# Fitting a helical minibinder to a CRM domain-containing protein

A histidine on a loop just beyond the end of a helix marks this site on a CRM domain-containing protein from Myxococcales. Nearby lie basic side chains and a hydrophobic patch.

Target sequence: MPLTGKERRHLRALGHHLEPVVIVGSSGVTEGVIAAVEQALNDHELIKVKINEGPEGRHEGADSIAEATGSELAQLLGRTALFFKRRKQQSRFEDILKGPHEPRPAPKQDEEKKPRRR

Starting binder, 91 residues: GFSEDEYFEIFAHGLEALKGNMELQAYVLHFMDNNFEETRRILEESKSEEEAYRRFEELARAYGMDVRLMMAVFRDAWKEFRRLAREKAAQ

Modelled complex:
């Protein structure tokens, strides 16, 4: 299923402090770069890639990577592109994007048991 | 005031306190979704850092979250909110 706008917002927030794990250098988006991105997506599902190219080249490079790896480009900010691809097995992001099944019940302040007084 | 997206970006800034624990960061983000109006009111209405932190602490306890963990995020989010509010007022 494609990502919703809310899911994309959450991925951007989760990725805010990630460090790039792959760098696209002067040789551009090579088969080696694609393989490294595929491995990193399999390891982490949500990754940053630094793309050392000009503005037009960054967009083209990011789109090329997303297409070649079958991932979602969640953000391109400056020279950093955030990619997401959920694993079919043992995905961390099934629960992360959906949240817990139910929020833990938070007692209302006026329920039968009162919280400790403050 | 700030849009819903801007409030989430403010809390995204605060998630630095949970760097390295993406599951806890996600839990905080879902807390924000479930408690958006209350967190918005605390940010907008509090007259002081002390009041804001007290109200955030109460909200975290009521939601059943680890208060110490949540207060680290709320502290940074409060500082970012105040910085952005000053910038808007100066425009």
């Amino acid at each position: 299923m494609p990502l919703t706008g809310k899911e994309r917002r959450h991925l951007r927030a989760l990725g805010h402090h990630l460090e790039p794990v792959v760098i696209v250098g002067s040789s551009g988006v090579t088969e080696g770069v694609i393989a490294a991105v595929e491995q990193a997506l399999n390891d982490h599902e949500l990754i940053k890639v630094k793309i050392n190219e000009g503005p037009e080249g960054r967009h083209e490079g990011a789109d090329s990577i997303a297409e070649a790896t079958g991932s979602e480009l969640a953000q391109l900010l400056g020279r950093t592109a955030l990619f997401f691809k959920r694993r079919k097995q043992q995905s961390r992001f099934e629960d992360i994007l959906k949240g817990p099944h139910e929020p833990r019940p938070a007692p209302k302040q006026d329920e039968e048991k009162k919280p400790r007084r403050r | 005031g700030f849009s819903e997206d801007e409030y989430f970006e403010i809390f995204a800034h605060g998630l630095e306190a949970l760097k390295g624990n993406m599951e806890l960061q996600a839990y905080v983000l879902h807390f924000m979704d479930n408690n958006f109006e209350e967190t918005r009111r605390i940010l907008e209405e509090s007259k002081s850092e002390e009041e804001a932190y007290r109200r955030f602490e109460e909200l975290a306890r009521a939601y059943g979250m680890d208060v110490r963990l949540m207060m680290a995020v709320f502290r940074d989010a409060w500082k970012e909110f105040r910085r952005l509010a000053r910038e808007k007022a100066a425009q």

All structures here are computed, and every statement about binding is a prediction drawn from a modeled interface, not a measurement. Each variant adds one mutation to the incumbent, the best design so far, and is compared with it.

## 1. D33S

D33S, in binder helix 2, leaves predicted binding about the same. Aspartate forms salt bridges with target Lys6 and Arg9 and a hydrogen bond to His10, whereas serine only grazes Lys6 and His10. Binder Glu16 also loses its backbone hydrogen bond to target His17. The bridges appear dispensable, and the starting design remains the incumbent.

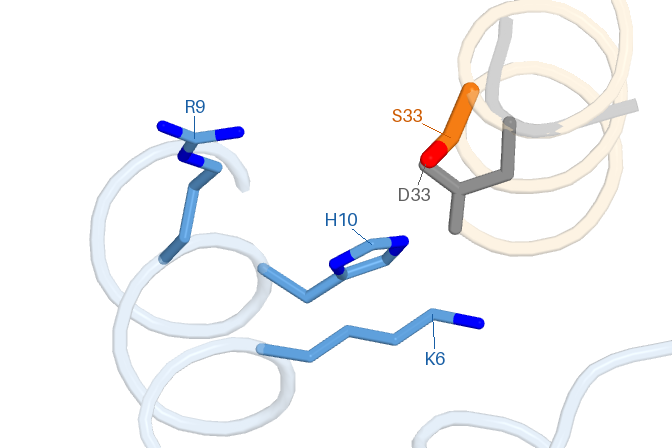
D33S beside target Lys6, Arg9 and His10, with the old side chain gray, the new one orange and target residues blue. Here and below, any dashes link polar atoms that lie close in one sampled model; the text follows the consensus of the predictions, so the two can differ.

## 2. F8E

F8E, in helix 1, is predicted to impair binding. Phenylalanine rests against target Arg9. Glutamate could in principle pair with that arginine, yet the variant has no reliable placement, suggesting that the ring's packing matters more than a complementary charge.

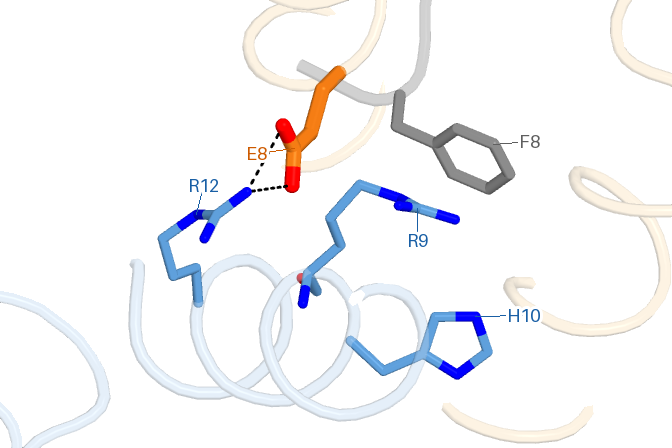
F8E with target Arg9, His10 and Arg12.

## 3. E16G

With E16G, in helix 1, predicted binding is far stronger. Glutamate touches target His17 and hydrogen-bonds to it, while glycine keeps only the backbone hydrogen bond. Binder Phe8 gains contact with target Ala13 and binder Lys19 pairs with target Glu19, although binder Asp5 loses its bridge to target Arg9. Removing the side chain may let the helix settle better against the loop. This variant becomes the incumbent.

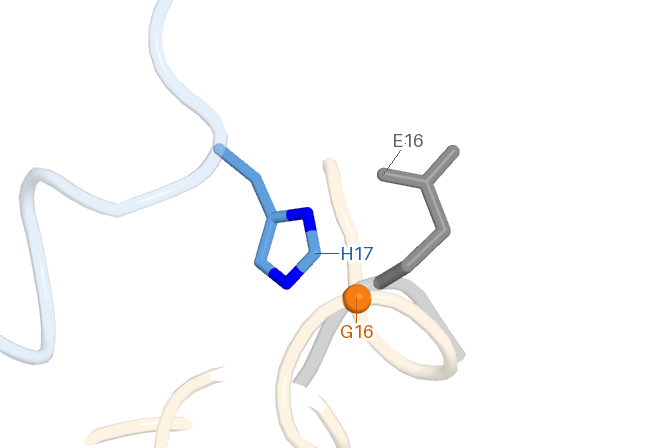
E16G near target His17, with the old binder laid onto the new pose.

## 4. Q25D

Q25D, in helix 2, ranks far worse. Glutamine only brushes target Leu14, but with aspartate the complex cannot be modeled with confidence. A plausible cause is the cost of stripping water from a charge beside a hydrophobic patch.

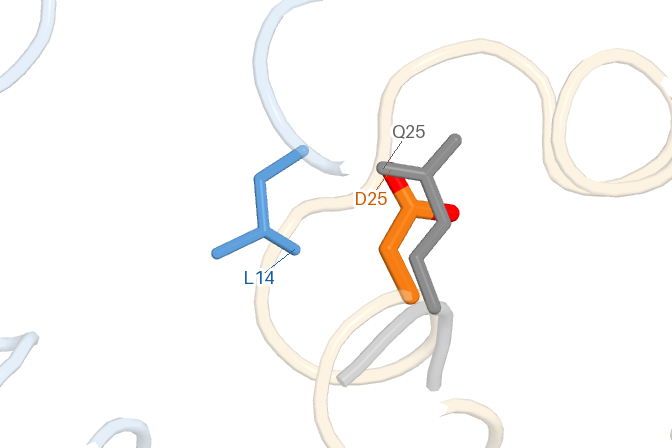
Q25D beside target Leu14.

## 5. L15E

L15E, in helix 1, greatly underperforms in silico. Leucine covers target Ala13, and glutamate leaves the binder's position uncertain. Alanine's methyl group offers a carboxylate no partner, so this spot probably needs a nonpolar side chain.

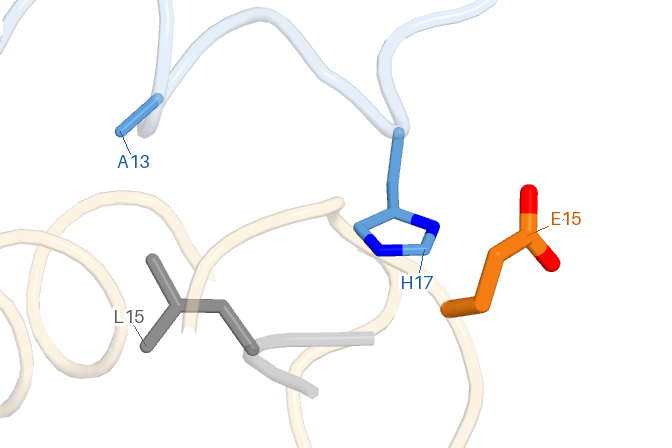
L15E with target Ala13 and His17, the variant laid onto the earlier design's pose.

## 6. D33S

D33S, now made alongside Gly16, is predicted to improve binding. In this incumbent, aspartate bridges to target Arg9 and hydrogen-bonds to His10; serine lightly touches Lys6 and His10. Binder Asp5 regains its bridge to Arg9 and binder Ala26 meets target Leu14, while binder Phe8 leaves target Ala13.

The mutation is carried forward. Only E16G separates this comparison from the first, showing that a substitution's value can depend on the rest of the sequence.

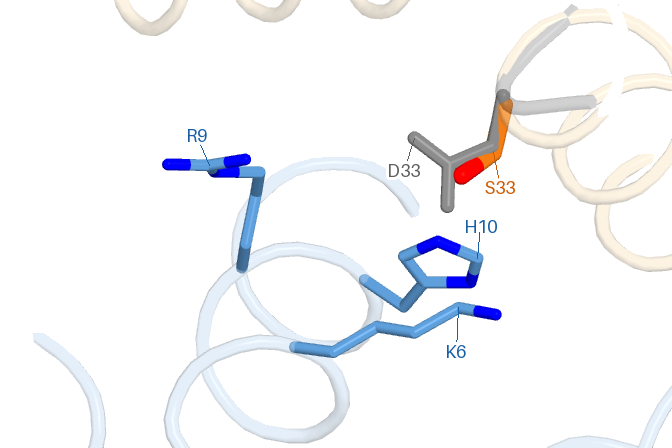
D33S with target Lys6, Arg9 and His10.

## 7. G16Y

Predicted binding is far weaker with G16Y. Tyrosine keeps the backbone hydrogen bond to target His17 and adds packing against it, but the bridge from binder Lys19 to target Glu19 disappears. Glutamate and tyrosine both trail glycine here, suggesting that bulk costs more than the added contact returns.

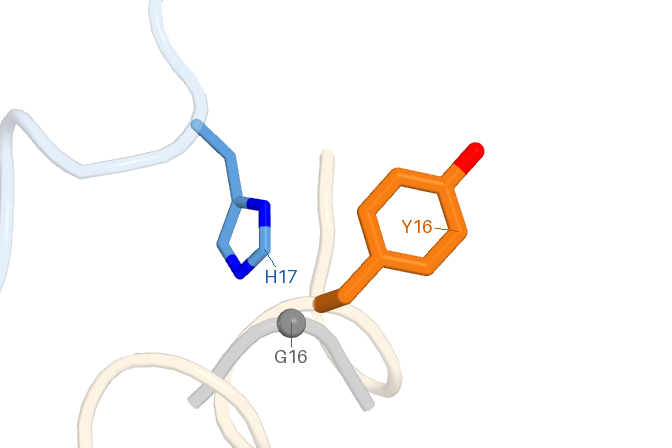
G16Y beside target His17.

## 8. D76E

D76E, in helix 5, ranks worse. Neither acid makes lasting contact with the target, yet the binder shifts. Its Glu4 loses a bridge to target Arg9, and its Met22 and Glu23 leave target Ile96, while its Phe8 gains target Ala13. The contacts do not explain how this remote change acts.

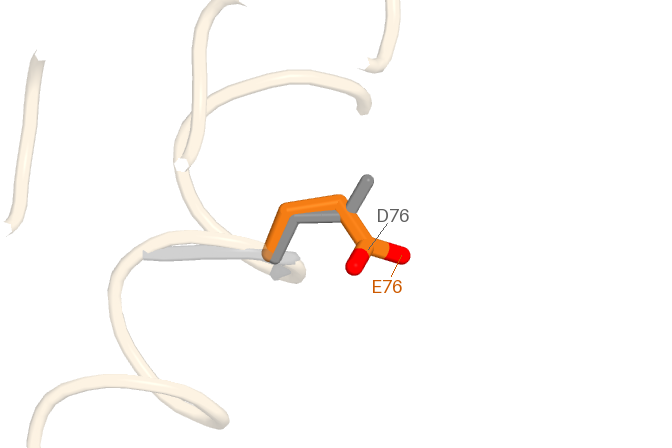
D76E, with the old binder laid onto the new pose and no target residue close enough to draw.

## 9. A12G

A12G, in helix 1, outperforms the incumbent in silico. Alanine touches target Ala13 and His16; glycine gives up both but retains the backbone hydrogen bond to His17. Binder His13 now meets target His16 and binder Leu15 reaches target Leu14, while binder Met22 and Ala26 lose target Leu18 and Leu14, respectively.

Glycine usually destabilizes a helix, but a closer fit may outweigh that cost. A12G joins E16G and D33S in the incumbent.

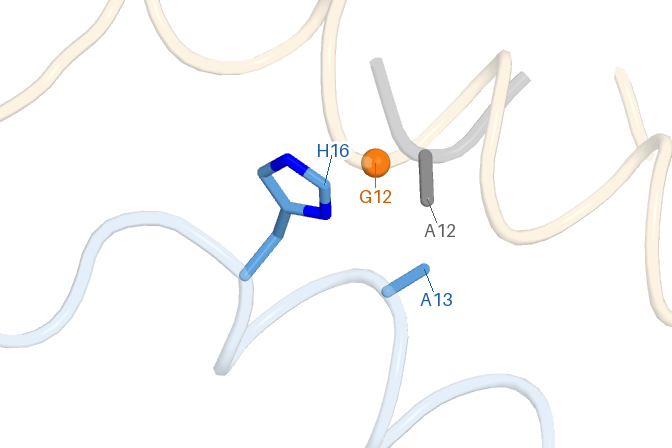
A12G with target Ala13 and His16.

## 10. H30E

H30E, in helix 2, is predicted to impair binding severely. Histidine nestles against target His10, Gly99 and Pro100 and hydrogen-bonds to the backbone of Ile96 and Gly99. Glutamate instead pairs with target Arg104 in a shifted pose. New contacts form, including a bridge from binder Glu9 to target Arg12, but binder Met22 loses target Leu46 and Ile96. The new ion pairs apparently cannot replace the original fit.

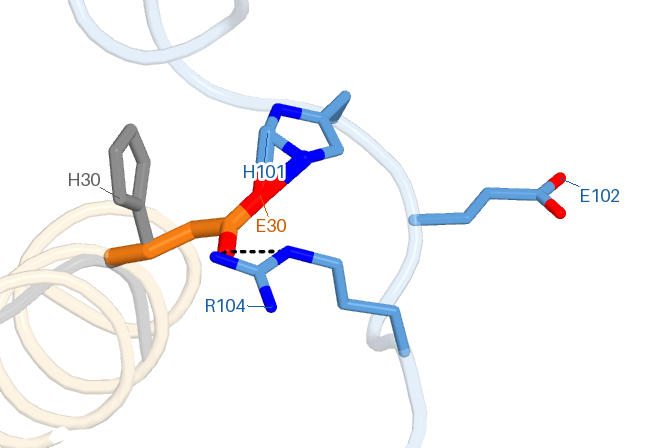
H30E with target His101, Glu102 and Arg104, the old binder laid onto the new pose.

## 11. L29T

L29T, in helix 2, ranks far worse. Leucine spans target His10, Ala13 and Leu14, and with threonine no dependable pose emerges. The shorter, more polar side chain probably leaves this surface poorly covered.

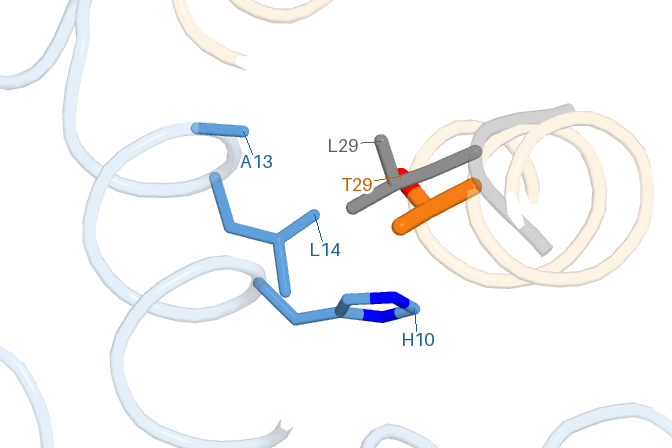
L29T with target His10, Ala13 and Leu14, the variant laid onto the earlier design's pose.

## 12. E9R

E9R, in helix 1, makes predicted binding much weaker. Glutamate hydrogen-bonds to target Gln75, whereas arginine finds no steady partner. Binder Met22 loses target Leu14 and Ile96, and binder Glu23 also loses Ile96. Repulsion from nearby target Arg12 may contribute.

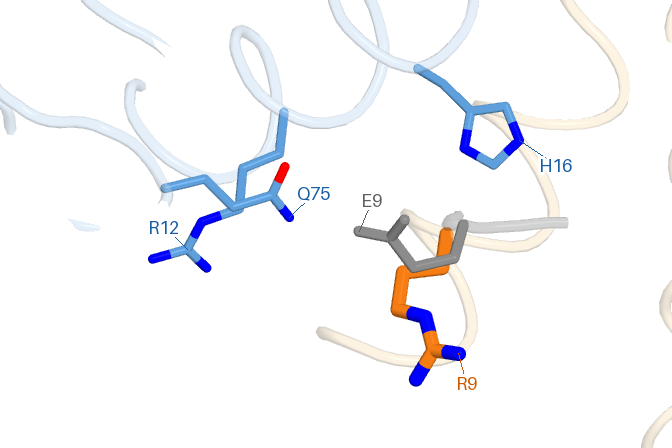
E9R near target Arg12, His16 and Gln75.

## 13. F8P

F8P underperforms by a wide margin in silico. The incumbent's phenylalanine lies against target Arg9 and His10, while the proline variant cannot be placed reliably. Proline may distort helix 1, and like glutamate earlier, it removes the aromatic surface.

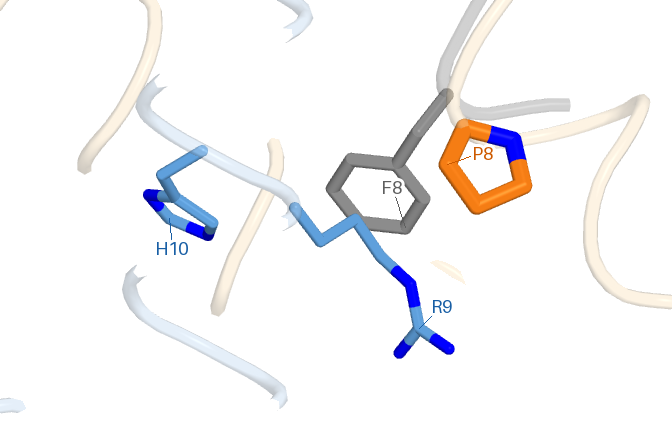
F8P with target Arg9 and His10, the variant laid onto the earlier design's pose.

## 14. A26Y

With A26Y, in helix 2, predicted binding is far weaker. Alanine touches target Ile96. Tyrosine reaches target Leu14, Phe93, Ile96, Gly99 and Pro100 and hydrogen-bonds to the backbone of Asp95 and Ile96.

However, the binder moves. Its Glu9 gains a bridge to target Arg12, but its His13, Leu15 and Met22 lose target His16, Ala13 and Leu46, respectively. The large ring seems to win local contacts by displacing the rest of the interface.

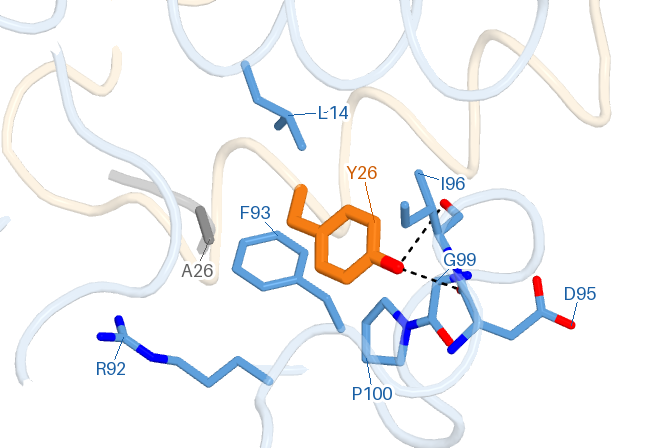
A26Y among target residues including Leu14, Phe93, Asp95, Ile96 and Pro100.

## 15. D5Q

D5Q, in helix 1, is predicted to impair binding greatly. Aspartate forms salt bridges with target Arg9 and Arg12, which glutamine merely skims. Binder Met22 and Glu23 also lose target Ile96, and Met22 loses target Leu14. Negative charge here probably helps anchor the whole pose.

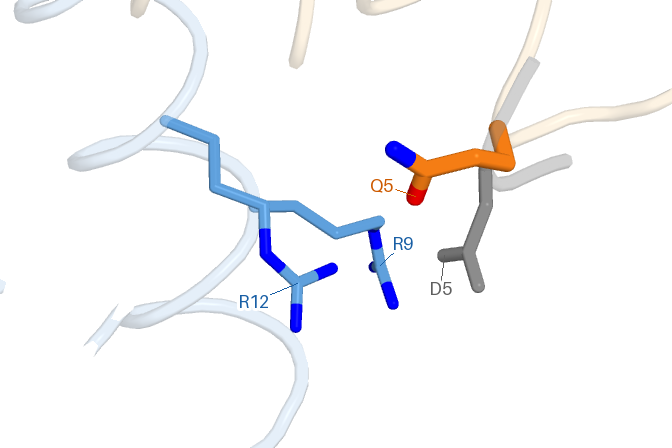
D5Q with target Arg9 and Arg12.

## 16. L29H

L29H ranks far worse. Leucine's packing with target His10, Ala13 and Leu14 gives way to an uncertain pose. Histidine and threonine differ in size and shape but are both more polar than leucine, pointing to a need for a well-fitted hydrophobic side chain.

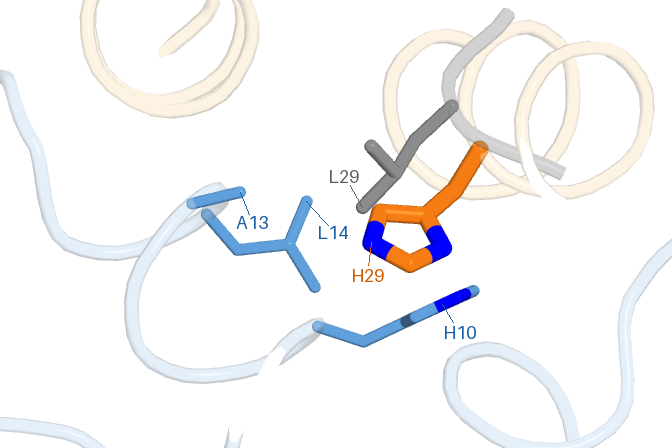
L29H with target His10, Ala13 and Leu14, the variant laid onto the earlier design's pose.

## 17. M22W

M22W, in helix 2, heavily underperforms in silico. Flexible methionine fits among target Leu14, Leu46, Phe93 and Ile96, whereas the tryptophan variant finds no convincing placement. Its rigid rings are probably too bulky for this pocket.

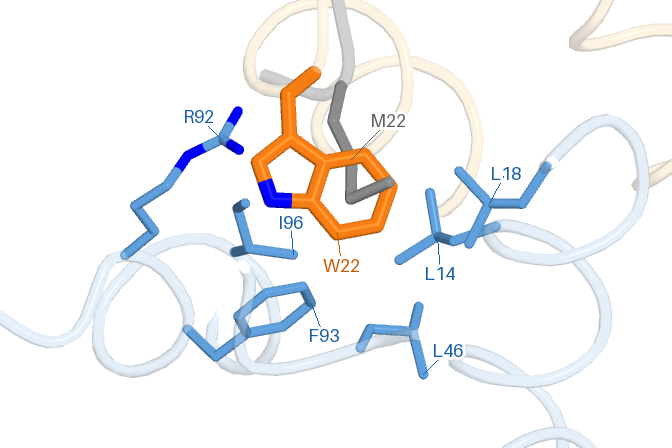
M22W with target Leu14, Leu18, Leu46, Arg92, Phe93 and Ile96.

## The resulting design and the target's preferences

The best design carries A12G, E16G and D33S. It ranks far better than the start, and its interface is modeled with confidence.

Final sequence: GFSEDEYFEIFGHGLGALKGNMELQAYVLHFMSNNFEETRRILEESKSEEEAYRRFEELARAYGMDVRLMMAVFRDAWKEFRRLAREKAAQ

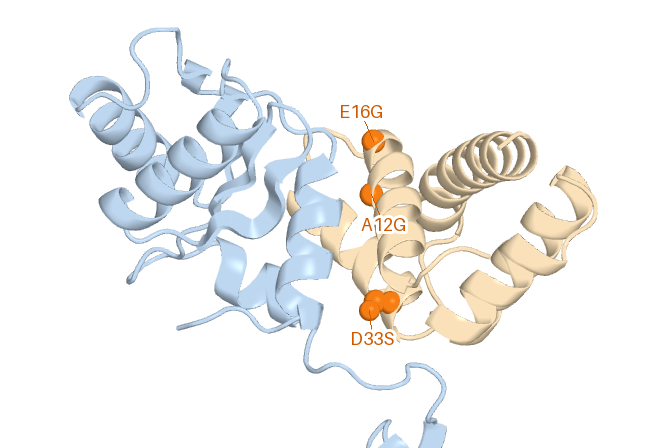
The final complex, with the target pale blue, the binder pale orange and side chains that differ from the start as orange spheres.

The predictions favor a nonpolar center, with binder Leu15 and Leu29 over target Ala13 and Leu14, a flexible Met22 in the hydrophobic pocket, and a small Ala26 against target Ile96. Around it, they favor the binder's aromatic Phe8 against target Arg9 and His10, and its His30 bonding to the target backbone.

Acids are preferred at binder position 5, facing target Arg9 and Arg12, and position 9, facing target Gln75. Glycine is preferred at binder positions 12 and 16, where the backbone meets target His17. With Gly16 present, serine ranks above aspartate at binder position 33, where it hydrogen-bonds to target His10 in the final model.

On the binder, the predictions argue against added bulk at positions 16, 22 and 26, polar replacements for the central leucines, acids at 8, 25 and 30, proline at 8, and loss of the negative charge at 5 or 9.